Interviewer: The site on this Sphingomonas STAS/SEC14 domain-containing protein mixes exposed greasy side chains with charges of both signs. How does a small helical binder cover the one while accommodating the other? Here are the sequences.

Target: MYKVVVDRSHAMVNVVAEGFVTEAEIGEAAGALHGAIRSLGERAGSHVTLYDFARLDIASPKVLARFATYFTDPIYSAIWARRVALVTGSPLVHLQMARVRSDRVNLRVFDDRRAAIAWLLGRATVH

Starting binder, 88 residues: SGERVEIFREQLKDLIDRAKSAREAVELLEEILQDLEDIIEWAKEKIAKTEDEEIREQMKSELRTAYAKREIVREALRIWRRKAREES

Designer: Binder helix 1 lies by the target's Gly19 and Phe20, helix 2 runs from Phe20 past the Ile58 to Ser60 loop to Leu92 and Leu95, and helix 3 meets Pro91, Leu92 and Asp57. All structures and outcomes here are a model's predictions, plausible but untested by experiment.

Interviewer: Take the binder swaps D35Y and I39T, in helix 2. Asp35 rests on target Ser60, and Ile39 on target Ile58, Ala59 and Ser60. Is this design predicted to be the better binder?

Designer: No, far worse, so the start stands. Tyr35 reaches the target's Phe20 and hydrogen-bonds to its Ile58 backbone, but Thr39 loses Ala59, and binder Leu36 leaves Phe20. The ring may crowd the interface, or threonine may cover the loop poorly.

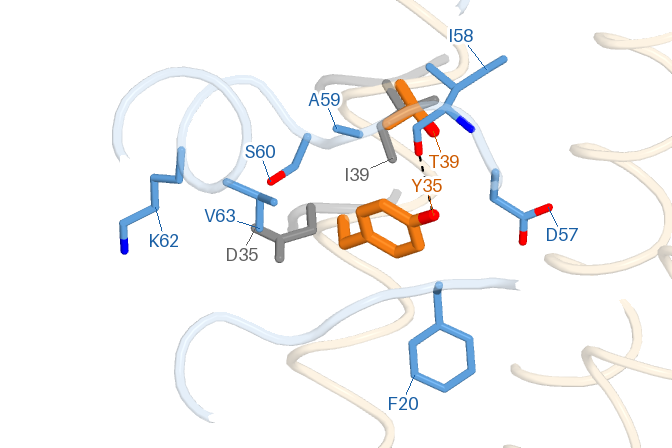
D35Y and I39T near target Phe20 and Ile58 to Ser60, with old side chains gray, new ones orange and target residues blue. In every panel, a dashed line is a polar contact in that particular model; some don't hold up in repeat predictions, and the text doesn't count them.

Interviewer: Now I7M and K46Q. Ile7, in helix 1, grazes target Arg55. Lys46, in helix 2, lies on target Leu92 and Leu95, near Arg99. Does the pair bring stronger predicted binding?

Designer: Yes, and it becomes the best design so far. Met7 settles on target Gly19, and binder Arg4 now leans on target Arg55. Gln46 keeps both leucines without putting a positive charge beside Arg99. That probably relieves repulsion, though either swap could contribute.

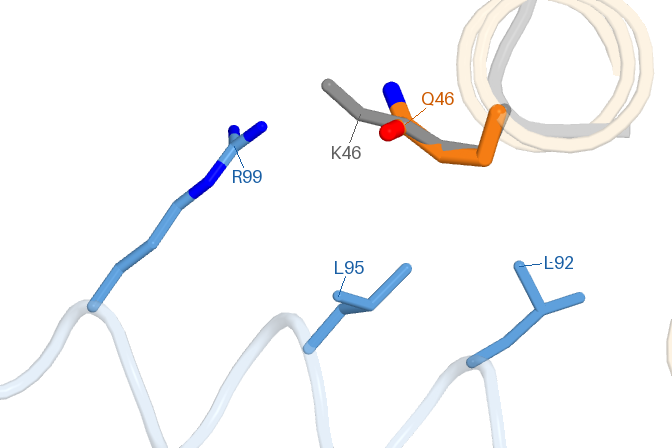
K46Q beside target Leu92, Leu95 and Arg99.

Interviewer: From there, R4Y and Q46V. Arg4, in helix 1, bonds to the target's Ala54 backbone, touches Arg55 and pairs with Asp57; Gln46 covers the leucines. Would this design lose grip?

Designer: Yes, its predicted grip loosens, and neither swap stays. Tyr4 only brushes Asp57, Val46 makes no lasting contact, and binder Trp42 comes off both target leucines. Valine may be too short to reach them.

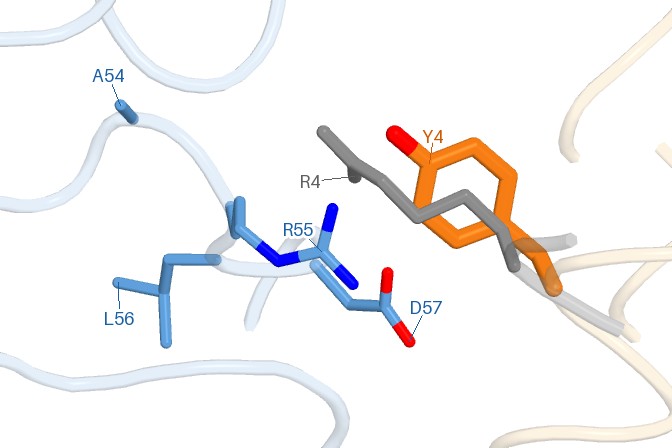
R4Y by the target stretch from Ala54 to Asp57.

Interviewer: What about Q46R with K69F? Gln46 sits on the target leucines, and Lys69, in helix 3, forms a salt bridge with target Asp57. Is this predicted to bind better?

Designer: No, far worse, so both are dropped. Arg46 keeps the leucines but returns positive charge to the neighborhood of target Arg99. Phe69 lies against Asp57, a carboxylate it cannot hydrogen-bond to. Either mismatch could be responsible.

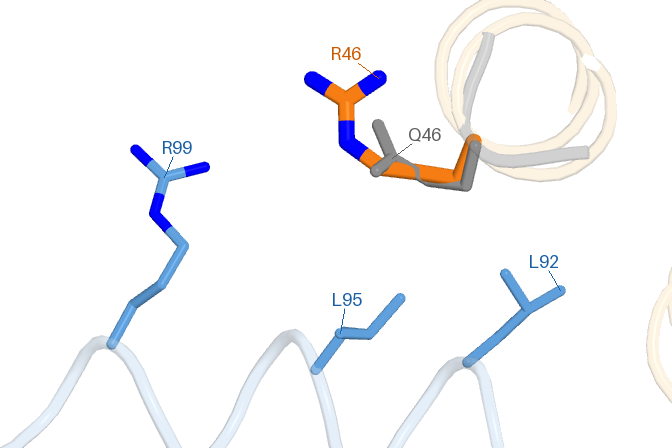
Q46R with target Leu92, Leu95 and Arg99.

Interviewer: In M7D with D38N, Met7 starts on target Gly19, and Asp38, in helix 2, on target Pro61. Does binding strengthen?

Designer: No, predicted binding matches the best design so far, which stays. Asp7 has no steady partner, while Asn38 still touches Pro61. Apparently neither the methionine contact nor the charge at 38 is essential, hinting that Gln46 mattered more in the earlier gain.

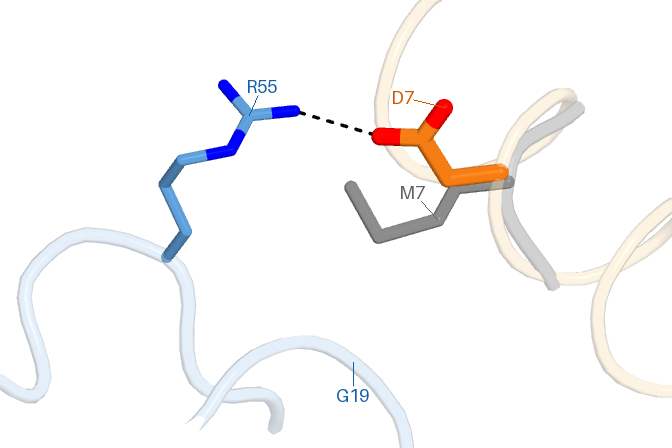
M7D near target Gly19 and Arg55.

Interviewer: Consider R23K and K69Q. Arg23, in helix 2, has no regular target contact, and Lys69 pairs with target Asp57. Would the grip slacken?

Designer: No, it is predicted to stay about the same, and the swaps are not adopted. Lys23 also stays clear of the target, and Gln69 hydrogen-bonds to Asp57. A neutral donor seems an adequate substitute for the salt bridge.

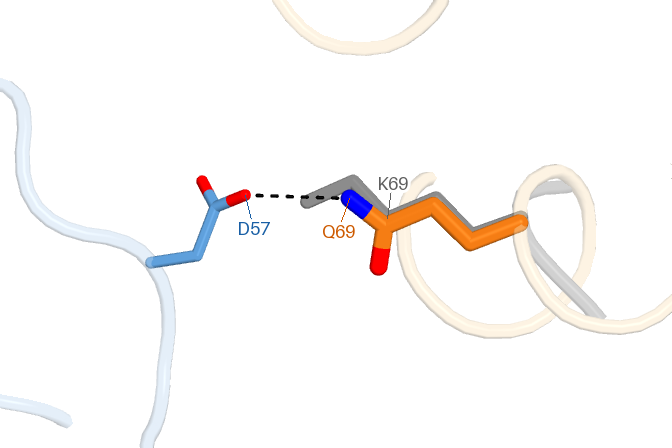
K69Q next to target Asp57.

Interviewer: Suppose D35Y comes with Q58N. Asp35 touches target Ser60, and Gln58, in helix 3, touches target Pro91. Is that a better binder in the model?

Designer: No, much worse, and it is discarded. Asn58 keeps Pro91, while Tyr35 spreads over target Phe20, Ile58, Ser60 and Val63. The binder shifts, pulling its Glu3 and Arg4 off target Arg55. The ring plausibly makes room for itself at the expense of contacts elsewhere.

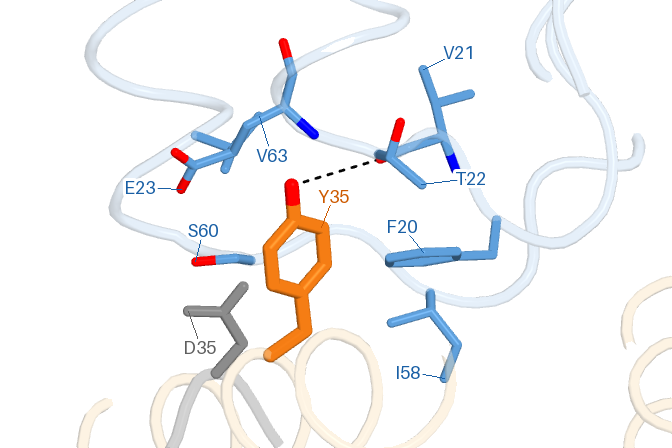
D35Y among target Phe20, Ile58, Ser60 and Val63.

Interviewer: Next, Q11E and I39L. Gln11, in helix 1, lies on target Phe20 and bonds to its backbone; Ile39 covers target Ile58 to Ser60. Do these strengthen binding?

Designer: No, predicted binding weakens sharply, so neither is kept. Glu11 retains the backbone bond and now lies on target Gly19, and Leu39 touches the same loop residues. The contacts hardly explain so large a loss; the added charge or altered branching might.

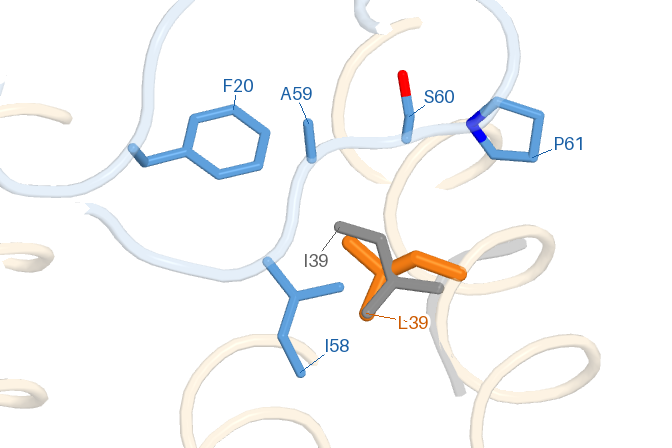
I39L against target Ile58, Ala59 and Ser60.

Interviewer: Then R4F and E62R. Arg4 engages target Ala54, Arg55 and Asp57. Glu62, in helix 3, nestles against target Ser90 and Leu92, hydrogen-bonding to the serine and the leucine's backbone. Would this design lose hold?

Designer: Yes, badly in the prediction, and it is set aside. The model cannot place the binder with confidence, so there are no new contacts to read. Glutamate can accept hydrogen bonds at the start of that target helix, whereas arginine's side chain donates them. That may matter, but Phe4 is a suspect too.

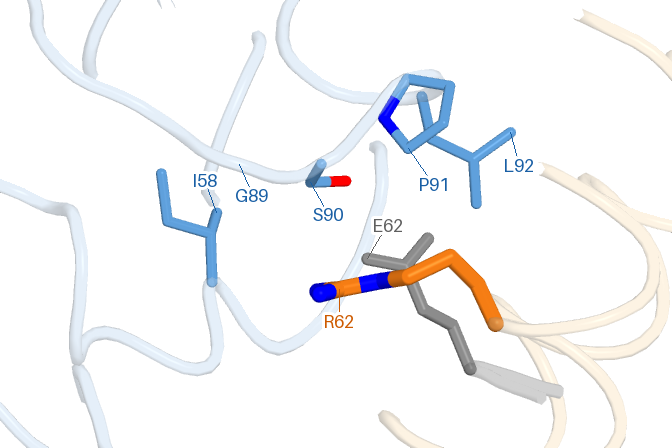
E62R near target Ser90, Pro91 and Leu92.

Interviewer: How about F8L and D35T? Phe8, in helix 1, meets target Phe20, and Asp35 meets target Ser60. Is the result predicted to bind better?

Designer: No, far worse; the best design so far is unchanged. Leu8 falls out of steady contact, Thr35 trades Ser60 for Phe20, and binder Glu31 loses its salt bridge to target Lys62. Losing the ring contact and losing an acid near that lysine could both hurt.

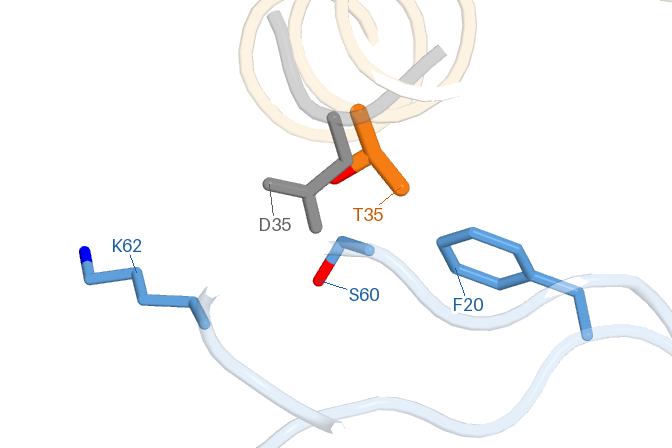
D35T with target Phe20, Ser60 and Lys62.

Interviewer: Take L12T and W42E. Leu12, in helix 1, has no consistent target contact. Trp42, in helix 2, spans target Ile58, Leu92, Leu95 and Gln96. Is binding stronger?

Designer: No, it weakens in the model, and both are dropped. Thr12 remains off the interface. Glu42 forms a salt bridge with target Arg99 but abandons the greasy patch. An exposed ion pair probably cannot repay that lost burial, though Thr12 might also unsettle the binder's fold.

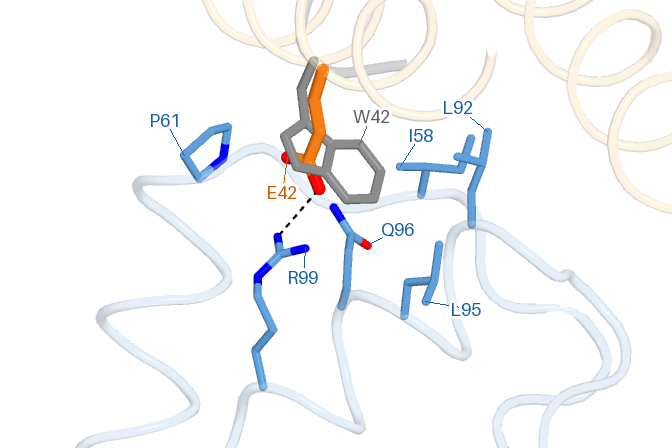
W42E among target Ile58, Leu92, Leu95, Gln96 and Arg99.

Interviewer: With L36Y and Q46L, both in helix 2, Leu36 begins on target Phe20 and Gln46 on the target leucines. Would the grip loosen?

Designer: Yes, a large loss is predicted, so neither carries forward. Tyr36 only skims target Phe20 and Asp57. Leu46 keeps both leucines, but binder Trp42 loses Leu95. Tyrosine may fit poorly, and a greasier 46 offers no evident rescue.

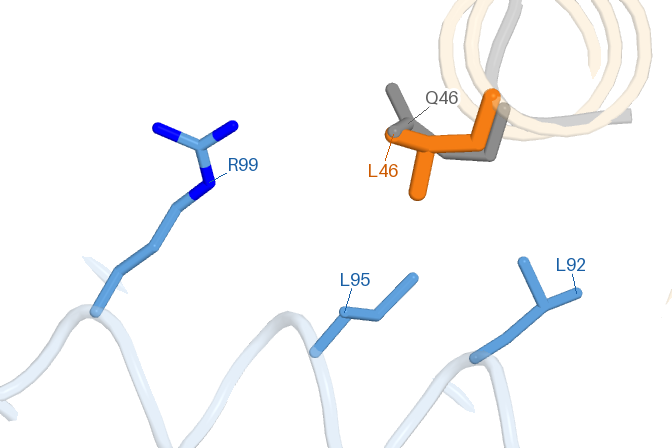
Q46L beside target Leu92, Leu95 and Arg99.

Interviewer: Now R4H and K49A. Arg4 holds target Ala54, Arg55 and Asp57, while Lys49, in helix 2, has no stable partner on the target. Is this the better binder?

Designer: No, it is predicted comparable, and is not adopted. His4 just brushes Asp57, and Ala49 stays out of contact. Arg4's bonds thus look dispensable, which casts more suspicion on Val46 and Arg62 in the earlier designs that replaced it.

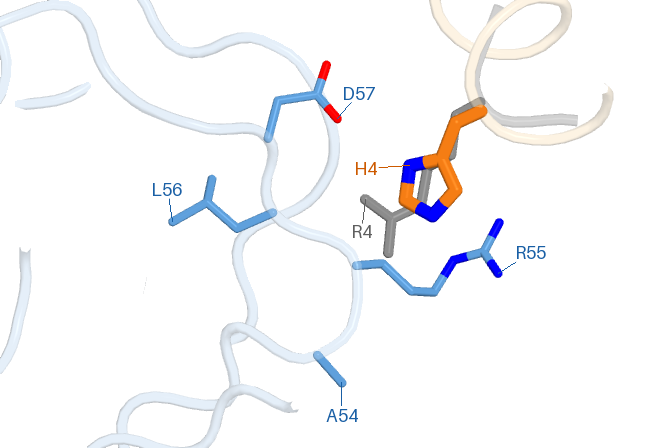
R4H alongside target Ala54, Arg55 and Asp57.

Interviewer: What of Q11M and E62P? Gln11 bonds to the target's Phe20 backbone, and Glu62 to its Ser90 and Leu92. Do they bring stronger binding?

Designer: No, weaker binding is expected, and they are left behind. Met11 lies on Phe20 and Pro62 on target Ile58 and Leu92, but those hydrogen bonds are gone. Nonpolar contact seems a poor replacement, and proline may also distort helix 3.

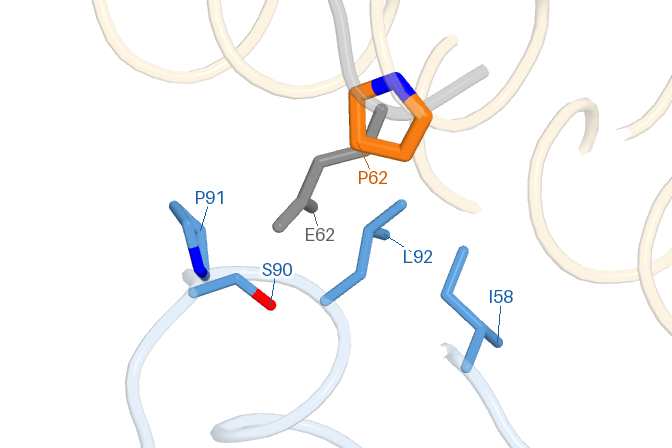
E62P by target Ile58, Ser90 and Leu92.

Interviewer: Consider L15R with K69Q. Leu15, in helix 1, scarcely reaches target Thr22, and Lys69 pairs with target Asp57. Would this design lose grip?

Designer: No, its predicted grip tightens, making it the best design so far. Arg15 bonds to the target's Phe20 backbone and forms a salt bridge with Glu25, while Gln69 bonds to Asp57. Binder Met7 and Gln11 also pick up target Glu18. Since K69Q made little difference alongside R23K, the arginine is the likely source, having the length and charge to reach this acidic edge.

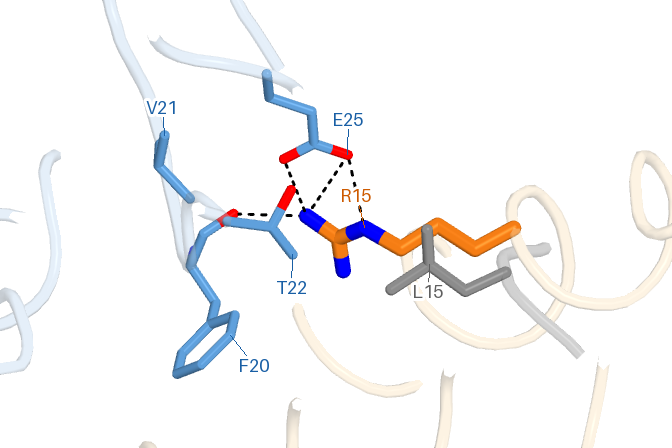
L15R near target Phe20, Thr22 and Glu25.

Interviewer: From that design, M7I and R15L. Met7 rests on target Glu18, and Arg15 links target Phe20 and Glu25. Is this predicted to be better?

Designer: No, worse, so Met7 and Arg15 remain. Ile7 and Leu15 merely graze target Arg55 and Thr22, respectively, and binder Gln11 loses its bond to the Glu18 backbone. That supports a role for Arg15, though position 7 changes too.

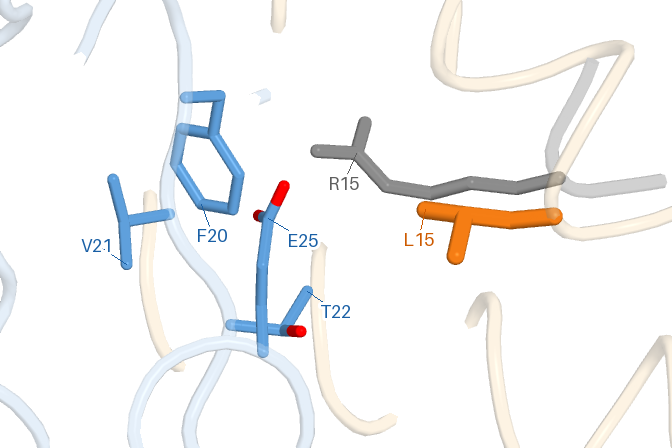
R15L with target Phe20, Thr22 and Glu25.

Interviewer: Then F8W and W42Y. Phe8 contacts target Phe20, and Trp42 covers target Ile58, Leu92, Leu95 and Gln96. Does exchanging the rings strengthen binding?

Designer: No, modelled binding weakens, and the original rings stay. Trp8 adds target Gly19, but binder Leu36 loses Phe20. Tyr42 keeps only Leu92 and Gln96. As with glutamate, the smaller residue at 42 seems to leave part of the patch uncovered.

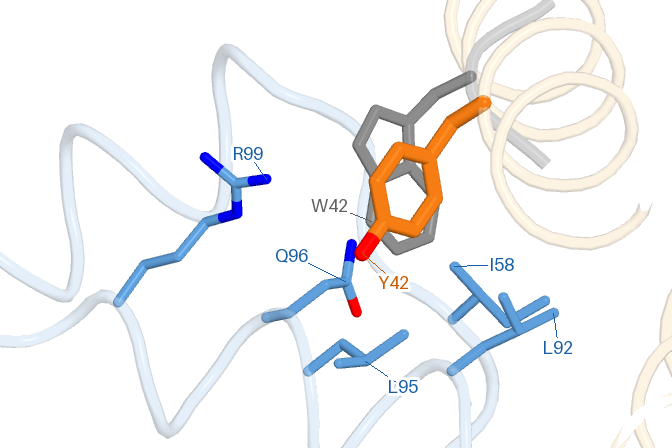
W42Y amid target Ile58, Leu92, Leu95 and Gln96.

Interviewer: Take R4K and D35Y. Arg4 pairs with target Asp57, and Asp35 now both touches target Ser60 and pairs with Lys62. Would the hold weaken?

Designer: Yes, greatly in the prediction, so neither is retained. Lys4 only skims target Leu56 and Asp57. Tyr35 touches target Phe20, Thr22, Ser60 and Val63, but Lys62 loses its salt bridges to binder positions 31 and 35. Every design with Tyr35 fares far worse, suggesting that a small acid suits this spot.

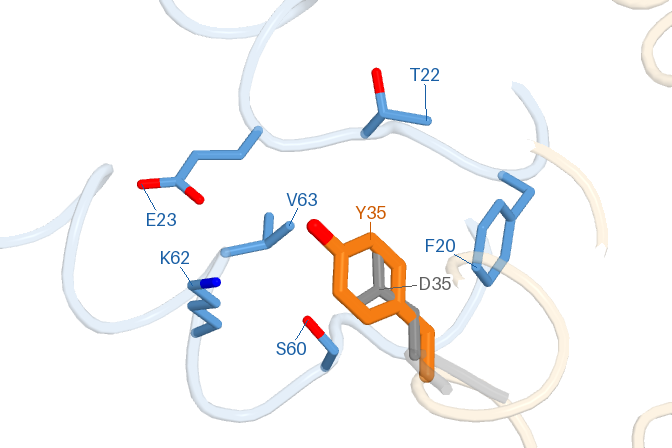
D35Y near target Phe20, Thr22, Ser60, Lys62 and Val63.

Interviewer: And R15I with M59W? Arg15 bonds to target Phe20 and Glu25; Met59, in helix 3, lies on target Pro91 and Leu92. Is this predicted to bind better?

Designer: No, far worse, and both are dropped. Ile15 loses steady contact, and Trp59 trades Pro91 for target Ile58. Binder Glu31 and Asp38 also let go of target Lys62 and Pro61. The bulky ring may disturb the fit, compounding the loss of arginine.

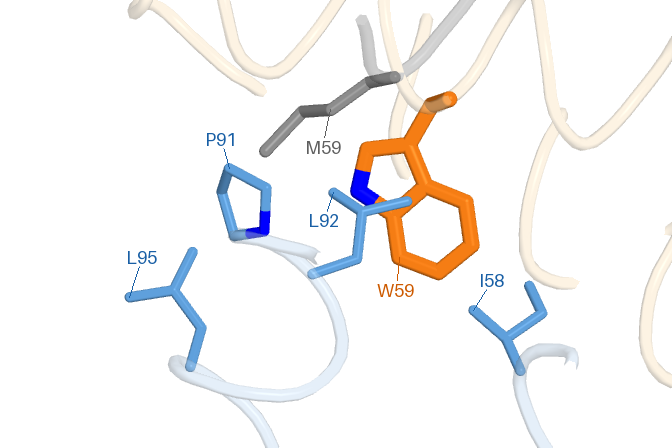
M59W among target Ile58, Pro91 and Leu92.

Interviewer: Which design comes out best overall?

Designer: The one carrying I7M, L15R, K46Q and K69Q. It is predicted to bind far better than the start, with a confidently modelled interface.

Its sequence: SGERVEMFREQLKDRIDRAKSAREAVELLEEILQDLEDIIEWAKEQIAKTEDEEIREQMKSELRTAYAQREIVREALRIWRRKAREES

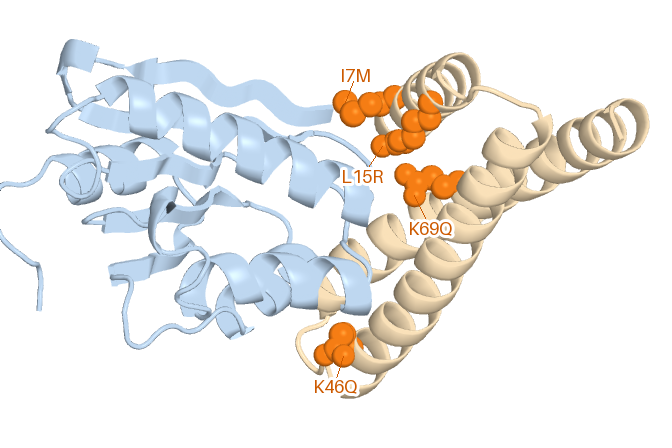
The whole final complex, with the target pale blue, the binder pale orange and side chains that differ from the start as orange spheres.

Interviewer: So what does this target want from a binder?

Designer: The predictions favor a closely fitted nonpolar center. Binder Phe8, Ile32 and Leu36 surround target Phe20, Ile39 covers the Ile58 to Ser60 loop, the broad Trp42 ring spans Ile58, Leu92 and Leu95, and flexible Met59 lies on Pro91 and Leu92.

Around that, they favor matched polar groups: binder Arg15 for target Glu25, Gln11 for the nearby backbone, acids at 31 and 35 for target Lys62, Glu62 for target Ser90, and neutral Gln46 near target Arg99. Binder position 69 takes lysine or glutamine opposite target Asp57, while 4, 7 and 38 tolerate some change.

Because the swaps come in pairs, individual blame is an inference. Still, the predictions argue against bulky rings at binder positions 35, 36 and 59, a smaller residue at 42, positive charge at 46, and giving up the hydrogen bonds at 15 and 62.